# Substitutions in a nanobody directed at a YlxR domain

A surface that mixes exposed leucines and prolines with polar side chains and backbone groups poses a chemical problem: a binder must cover the nonpolar parts without stranding polar groups away from water. Here the surface belonged to a YlxR domain-containing protein from the Terrabacteria group, and the binder was a nanobody.

Target sequence: MKHVPLRMCVACRKRRPKGELLRVVLTEGGFLLDPTGKLPGRGAYVCPDNPDCWTEKKLRRFAGGRAKALSEALMAHLGGKDGQNTHLPAG

Starting nanobody: QVQLVESGGGLVQAGGSLRLSCAASGSISRYTLMGWYRQAPGKQRELVAAINSAGVTVYADSVKGRFTLSRDNAKNTVYLQMNSLKPEDTAVYYCNVATRREYWGQGTQVTVSS

Predicted starting complex, target first:
């Protein structure tokens, strides 16, 4: 079998193929969402298809005091149809 | 639908400075990452710098200490201050907005002469 790189989601801890996960880059100033996988730096991974993985509580073990900010960023990036975290699109 | 308006490119001599700007408009009221990529002739497009709405930034190693990316959230605009320019910085610079989709500007030429 050919090797497929696996990574663990930091919220639910399931291992999935790397390409199925949203990369998050750790910087001295905080987290950056890296949907293309091209940003430099250390990466962590989150399920982009499971909203339970974007909650502050699920992210606290990984992100500590930055879990709220990471949760808000994930919900803004992954929630809604046009990047909004609501069913009332701006249009 | 996000529309991007880039400005600020041009010709400058080595050691000089330029400031690029990119204003985002359209139906997106929330986005997490804006930045700049560049592509020189015969090379692949590469990241220059990216910034989120909280001001967290990342820079390519080749521009650290010379380029500064900043963001005006009220105007949905990012500014790339490019100092100490070198001939190897010559490229087309593209604004990029990454939400659930990627949006790209048309590109602005930066040319640094010896």
């Amino acid at each position: 079998m050919k090797h497929v790189p696996l990574r663990m989601c930091v919220a639910c801890r399931k291992r999935r193929p790397k390409g199925e996960l949203l990369r998050v880059v750790l910087t001295e100033g905080g987290f950056l969402l890296d949907p293309t996988g091209k940003l430099p730096g250390r990466g962590a991974y989150v399920c982009p298809d499971n909203p339970d993985c974007w909650t502050e509580k699920k992210l606290r073990r990984f992100a500590g005091g930055r879990a709220k900010a990471l949760s808000e960023a994930l919900m803004a990036h992954l929630g809604g149809k046009d990047g909004q975290n609501t069913h009332l699109p701006a249009g | 639908q996000v529309q991007l308006v880039e400005s600020g490119g041009g010709l400058v001599q080595a050691g000089g400075s330029l400031r690029l700007s990119c204003a985002a408009s359209g139906s997106i009221s929330r986005y997490t990452l804006m930045g700049w990529y560049r592509q020189a002739p015969g090379k692949q497009r590469e990241l220059v710098a990216a910034i989120n709405s909280a001001g967290v930034t990342v820079y390519a190693d080749s521009v650290k200490g010379r380029f500064t990316l900043s963001r005006d959230n009220a105007k949905n605009t990012v500014y790339l201050q490019m100092n100490s320019l070198k001939p190897e910085d010559t490229a087309v610079y593209y604004c990029n907005v990454a939400t659930r989709r990627e949006y790209w500007g048309q590109g602005t030429q930066v040319t640094v002469s010896s």

All structures and effects on binding were computed rather than measured, with each outcome reflecting how a model rated the predicted interface. Each design was made from the best one so far, called the parent sequence. Residues were numbered sequentially along each chain, not by an antibody scheme.

## 1. Positions 58 and 99

V to I at position 58 (CDR2), with T to S at position 99 (CDR3), improved predicted binding. V58 had rested against target L32, L39 and P40, and the larger isoleucine stayed against L32 and P40. Position 99 exchanged a backbone hydrogen bond to target H77 for a glancing contact with P35. These contacts did not explain the gain, and neither substitution could be credited alone. Both entered the parent sequence.

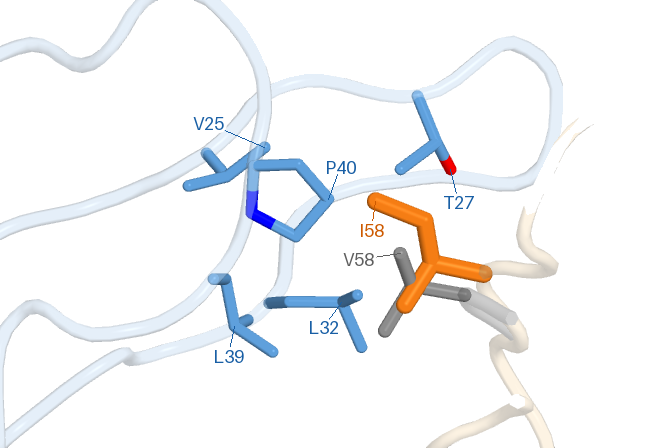
V to I at position 58, with the old side chain gray, the new one orange and target residues, including L32, L39 and P40, blue. These views use one predicted model apiece and draw its polar contacts as dashes; the text follows the consensus of the predictions, so the two can differ.

## 2. Positions 27 and 100

S to Q at position 27 (CDR1) and R to N at position 100 (CDR3) left predicted binding essentially unchanged. Neither residue at position 27 engaged the target steadily. R100 had grazed target L78 and Q84, and asparagine instead grazed H77 and K81, so one marginal interaction appeared to replace another. The parent sequence was retained.

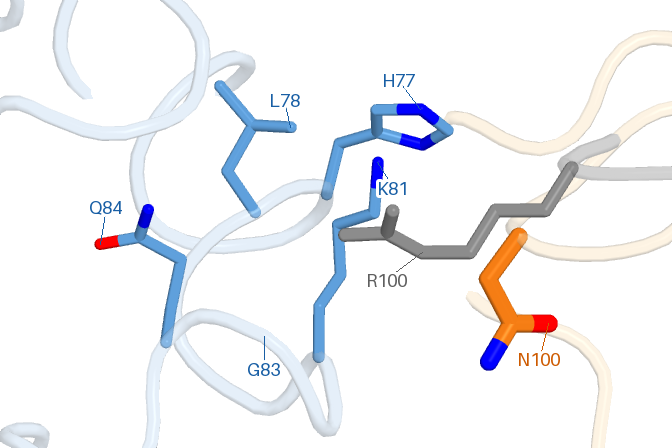
R to N at position 100, with target H77, L78, K81 and Q84.

## 3. Position 31

Y to H at position 31 (CDR1) scored about level with the parent sequence. Tyrosine had only brushed target A90 and G91, whereas histidine lay against A73 and A76 in a target helix. The smaller, more polar ring thus found a surface to rest on, but without evident benefit, and it was not adopted.

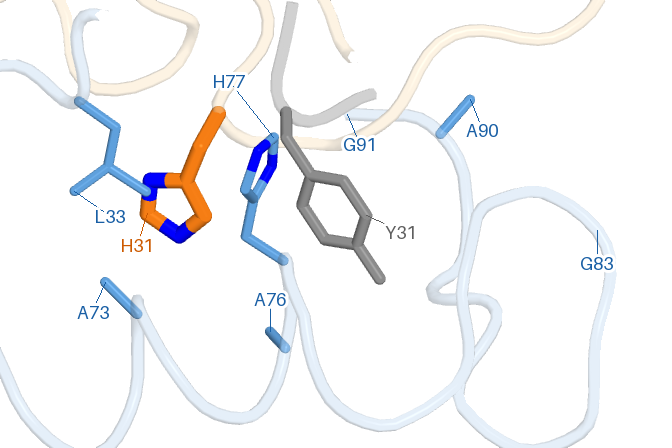
Y to H at position 31, with target A73, A76, A90 and G91.

## 4. Positions 29 and 52

S to H at position 29 (CDR1), together with N to D at position 52 (CDR2), was predicted to boost binding. Histidine lightly touched target Q84 and N85, where serine had made no steady contact. Aspartate stayed against target L32 but lacked the hydrogen bond that asparagine had made to the backbone of target F31. The nanobody also shifted on the target, so the gain may have reflected a better overall fit. This design became the parent sequence.

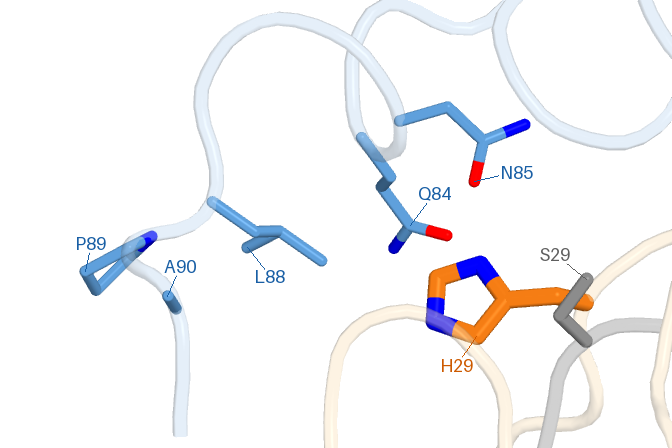
S to H at position 29, with target Q84 and N85.

## 5. Positions 31 and 33

Y to G at position 31 and L to F at position 33, both in CDR1, greatly reduced predicted binding. In the parent sequence, Y31 now lay against target L33, A76 and H77 and hydrogen-bonded to the backbone of that leucine. The nanobody's own L33 met target L39. The variant could not be placed reliably on the target. Loss of the tyrosine, crowding by phenylalanine or both could have been responsible, and the pair was discarded.

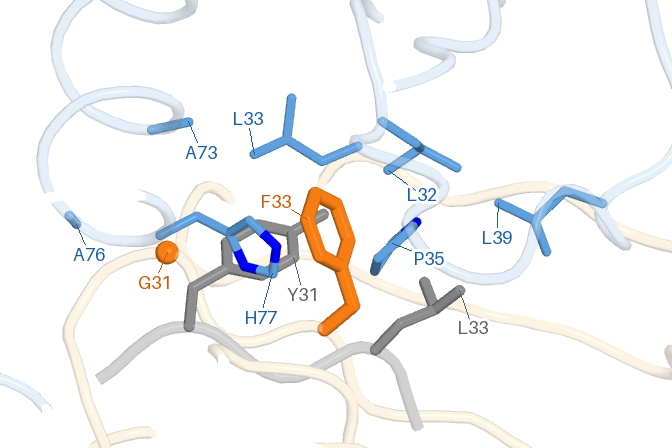
Y to G at position 31 and L to F at position 33, with target L33, L39, A76 and H77.

## 6. Position 102

E to G at position 102 (CDR3) was far inferior by the score. Glutamate had packed against target T36 and formed a salt bridge with target K38, while glycine kept only a faint contact with T36. Nanobody W104 came to rest on that lysine, but this apparently could not replace the charge pair. Glycine may also have loosened the loop. E102 was kept.

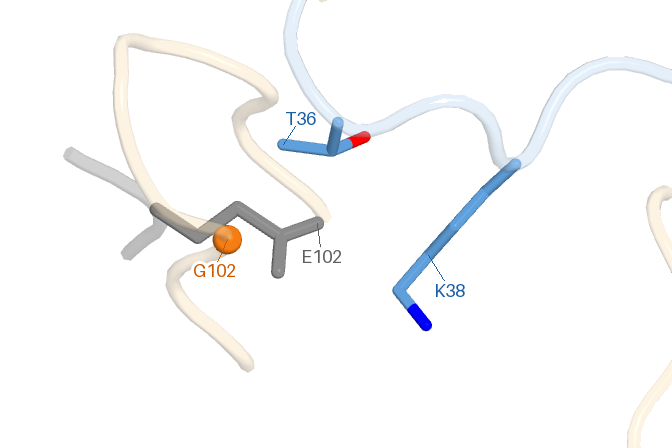
E to G at position 102, with target T36 and K38.

## 7. Positions 29 and 58

With H to S at position 29 and I to V at position 58, the nanobody was predicted to bind more weakly. Both substitutions restored starting residues. Serine lost the light contacts with target Q84 and N85. Valine, shorter by a carbon, still met target L32, L39 and P40 but no longer reached T27. Either loss of reach could have mattered, and neither reversion was kept.

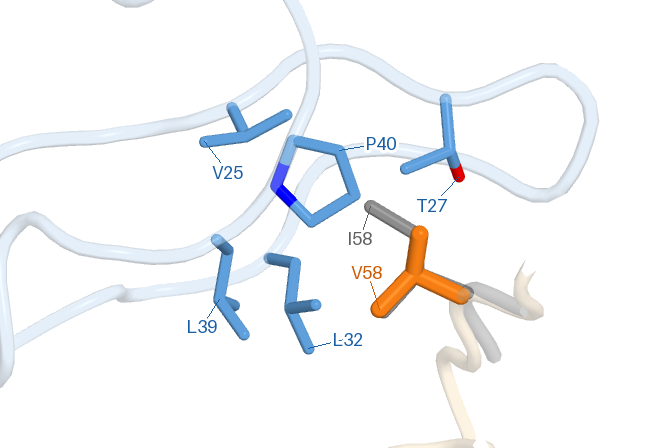
I to V at position 58, with target T27, L32, L39 and P40.

## 8. Positions 58 and 96

I to L at position 58 and N to T at position 96 (CDR3) made no clear difference to predicted binding. Leucine covered target T27, L32, L39 and P40 as isoleucine had, suggesting that this patch accepted either isomer. Position 96 lost a marginal contact with target T36, while nanobody T57 gained a backbone hydrogen bond to target T27. The parent sequence stood.

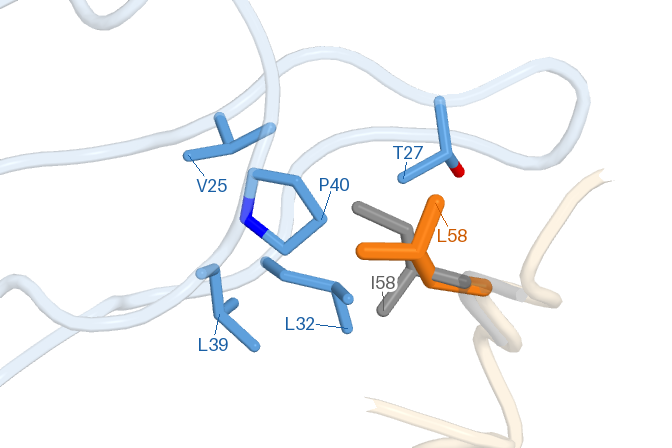
I to L at position 58, with target T27, L32, L39 and P40.

## 9. Positions 52 and 99

D to L at position 52, combined with S to D at position 99, was predicted to diminish binding sharply. D52 had rested on target L32, and S99 had skimmed target P35 and H77. No dependable arrangement emerged for the variant. Leucine might seem a natural partner for another leucine, but it removed a polar group, while D99 added a charge at the edge of the interface. The effects could not be separated, and both substitutions were dropped.

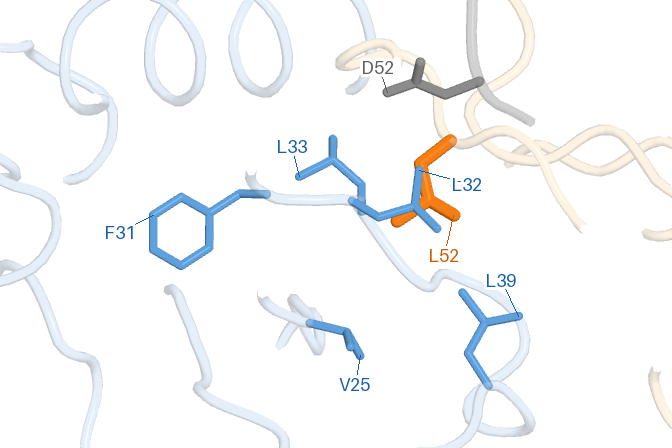
D to L at position 52, overlaid on the parent's pose, with target F31, L32 and L33.

## 10. Positions 99 and 100

After S to K at position 99 and R to Q at position 100, predicted binding was about the same. Although the nanobody shifted, lysine brushed target P35 and H77 as serine had. Glutamine gave up the slight contacts of arginine with target H77 and L78. Neither original side chain seemed essential here, although the new lysine may have compensated for the lost positive charge. The pair was not carried forward.

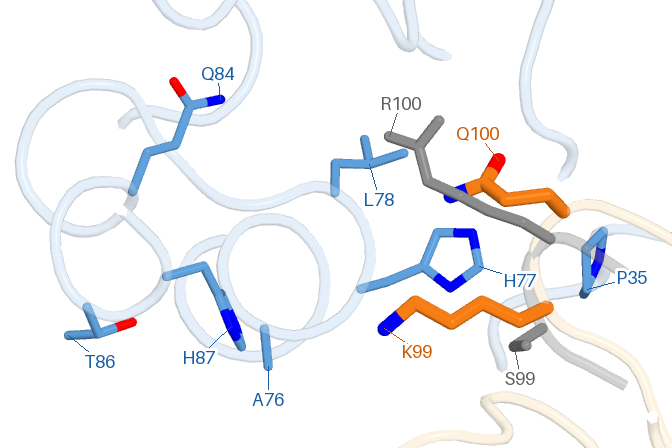
S to K at position 99 and R to Q at position 100, with target P35, H77 and L78.

## 11. Positions 30 and 52

R to K at position 30 (CDR1) and D to N at position 52 reduced predicted binding. Lysine lost the packing of arginine against target A76, while asparagine regained its hydrogen bond to the backbone of target F31. As the nanobody moved, its Y31 reached target E72 and its A98 reached target P35, but its I58 left target T27. The restored hydrogen bond was therefore no guarantee of a better interface. Neither substitution was isolated, and neither was retained.

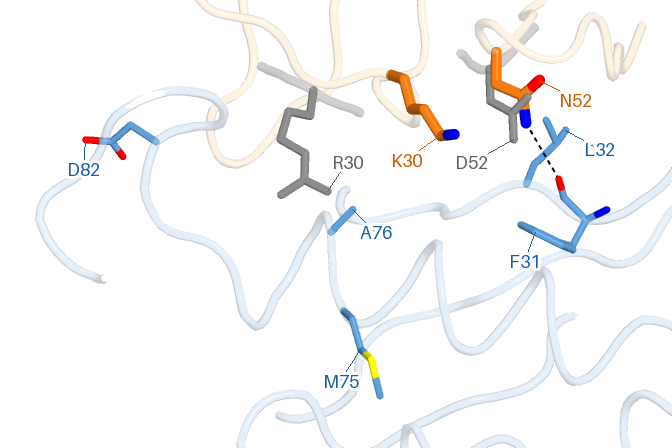
R to K at position 30 and D to N at position 52, with target F31, L32 and A76.

## 12. Position 52

D to F at position 52 gave a design predicted to bind much more weakly. Aspartate had sat against L32 on a target strand, and with phenylalanine the model found no convincing complex. Since this was the only substitution, the position probably lacked room for the ring or needed a polar group, despite its nonpolar neighbour. Aspartate remained.

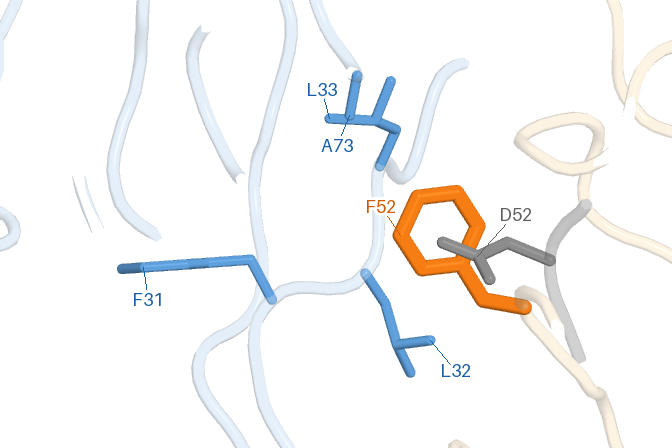
D to F at position 52, with target F31, L32 and L33.

## 13. Position 31

Y to K at position 31 was inferior by the score. Lysine still touched target A76, but lost the packing against target L33 and H77 and the hydrogen bond to the target backbone. A flexible, charged chain was presumably a poor replacement for a flat ring with a hydroxyl group. The neutral result for histidine also fitted a preference for a ring, although it came from an earlier parent sequence. Tyrosine was kept.

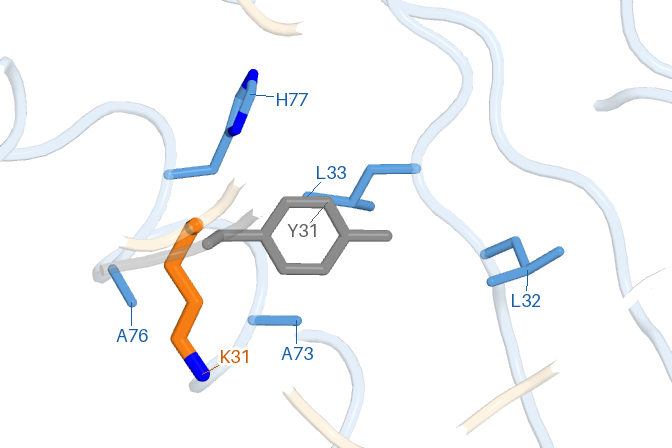
Y to K at position 31, with target L33, A76 and H77.

## 14. Position 29

H to D at position 29 was predicted to diminish binding. The light contacts with target Q84 and N85 disappeared, and the nanobody changed its seating. Like serine, aspartate found no steady partner, suggesting that histidine contributed through its reach or its effect on the loop. The substitution was rejected.

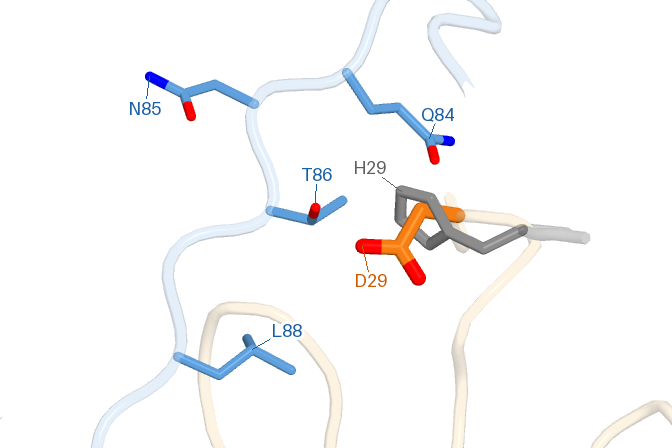
H to D at position 29, with target Q84, N85 and T86.

## 15. Position 52

With D to R at position 52, predicted binding was severely reduced. A short acid beside target L32 became a long, positively charged side chain, and no reliable binding geometry was obtained. Charge reversal may have contributed, but the similar result with uncharged phenylalanine pointed to bulk as a shared problem. The parent sequence was unaltered.

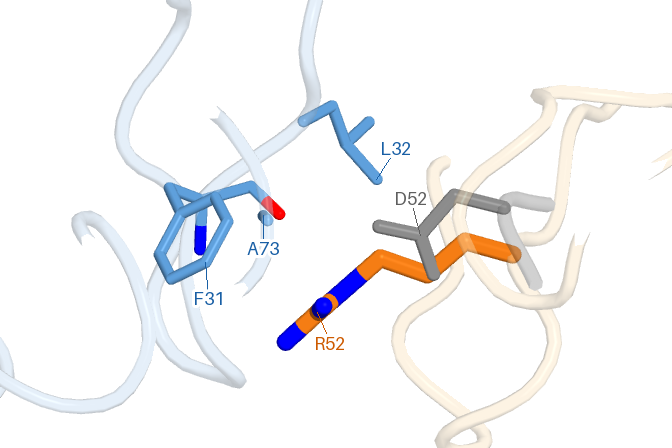
D to R at position 52, with target F31, L32 and A73.

## 16. Positions 100 and 101

R to N at position 100 and R to W at position 101 (CDR3) produced a design far inferior by the score. R100 had only grazed target H77 and L78, and R101 had no steady partner, so the old contacts did not explain why the variant could not be placed with confidence. Because N100 had been tolerated in design 2, tryptophan or the combined loss of positive charge was the likelier cause. Both arginines stayed.

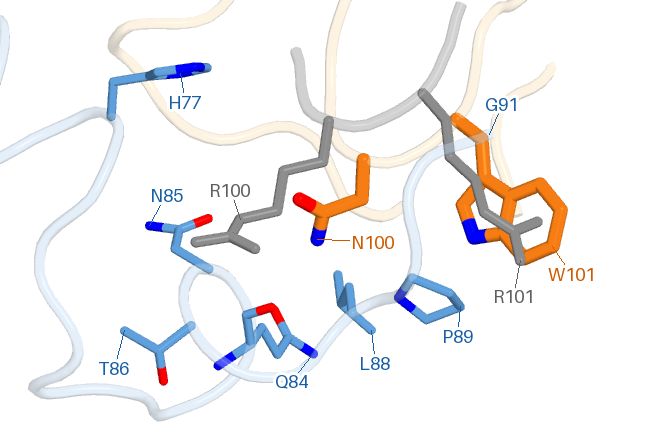
R to N at position 100 and R to W at position 101, overlaid on the parent's pose, with target H77, Q84 and T86.

## 17. Positions 52 and 101

D to L at position 52, paired with R to W at position 101, was predicted to diminish binding greatly. The pair replaced the aspartate against target L32 and an arginine with no lasting contact, and the modelled complex was again unreliable. Neither substitution was ever tested alone, although the result agreed with the apparent preference for a short polar residue at position 52. Neither was adopted.

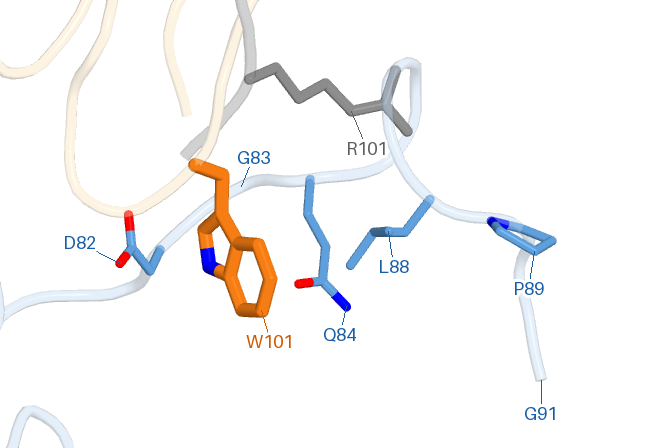
R to W at position 101, with target D82, Q84 and L88.

## 18. Position 30

R to G at position 30 improved predicted binding. Arginine had packed against target A76, which glycine scarcely reached, so direct contact did not account for the gain. Removing a long cationic side chain, or allowing more backbone freedom, may have helped the neighbouring nanobody Y31 settle against the target helix. The substitution was carried forward.

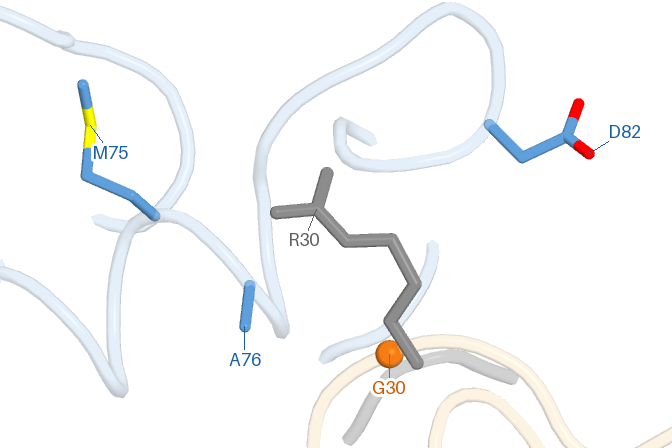
R to G at position 30, with target M75, A76 and D82.

## The resulting nanobody and the preferences of the site

Design 18 was the best overall and was far superior to the starting nanobody by the score, although its interface was predicted with only moderate confidence. It differed from the start in carrying H29, G30, D52, I58 and S99.

Final sequence: QVQLVESGGGLVQAGGSLRLSCAASGSIHGYTLMGWYRQAPGKQRELVAAIDSAGVTIYADSVKGRFTLSRDNAKNTVYLQMNSLKPEDTAVYYCNVASRREYWGQGTQVTVSS

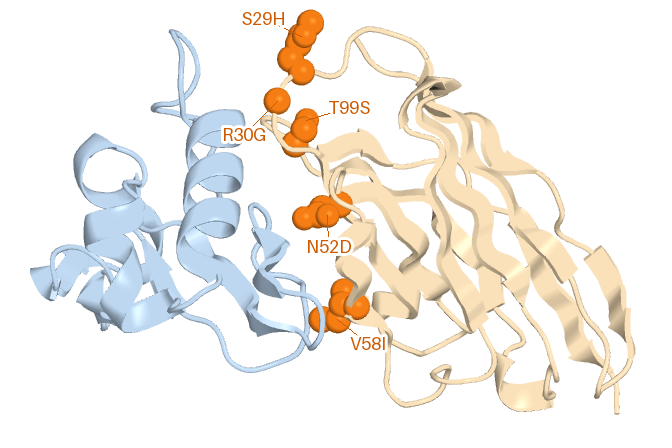
The final complex, with the target pale blue, the nanobody pale orange and side chains that differ from the start as orange spheres.

The predictions favored a nonpolar cover over target L32, L39 and P40, supplied by nanobody L33, L47, V56 and I58. At position 58, leucine appeared comparable to isoleucine and valine less suitable, though each comparison included a second substitution. Beside this patch, position 52 called for a short polar side chain, with aspartate in the best designs.

Elsewhere, the model favored tyrosine at position 31, which finally lay against target L33, A73, A76 and H77 and hydrogen-bonded to the target backbone. It also favored glutamate at position 102, paired with target K38, against which nanobody Y37 packed. Histidine at position 29 and glycine at position 30 were preferred despite little direct contact. Nanobody R100 ended with hydrogen bonds to the backbone of target H77 and G79, although it had seemed replaceable in earlier designs.

The predictions argued against bulky residues at position 52, glycine at position 102, lysine at position 31 and aspartate at position 29. Leucine at position 52 and tryptophan at position 101 were also suspect, as was glycine at position 31 with phenylalanine at position 33, but that evidence came only from paired substitutions.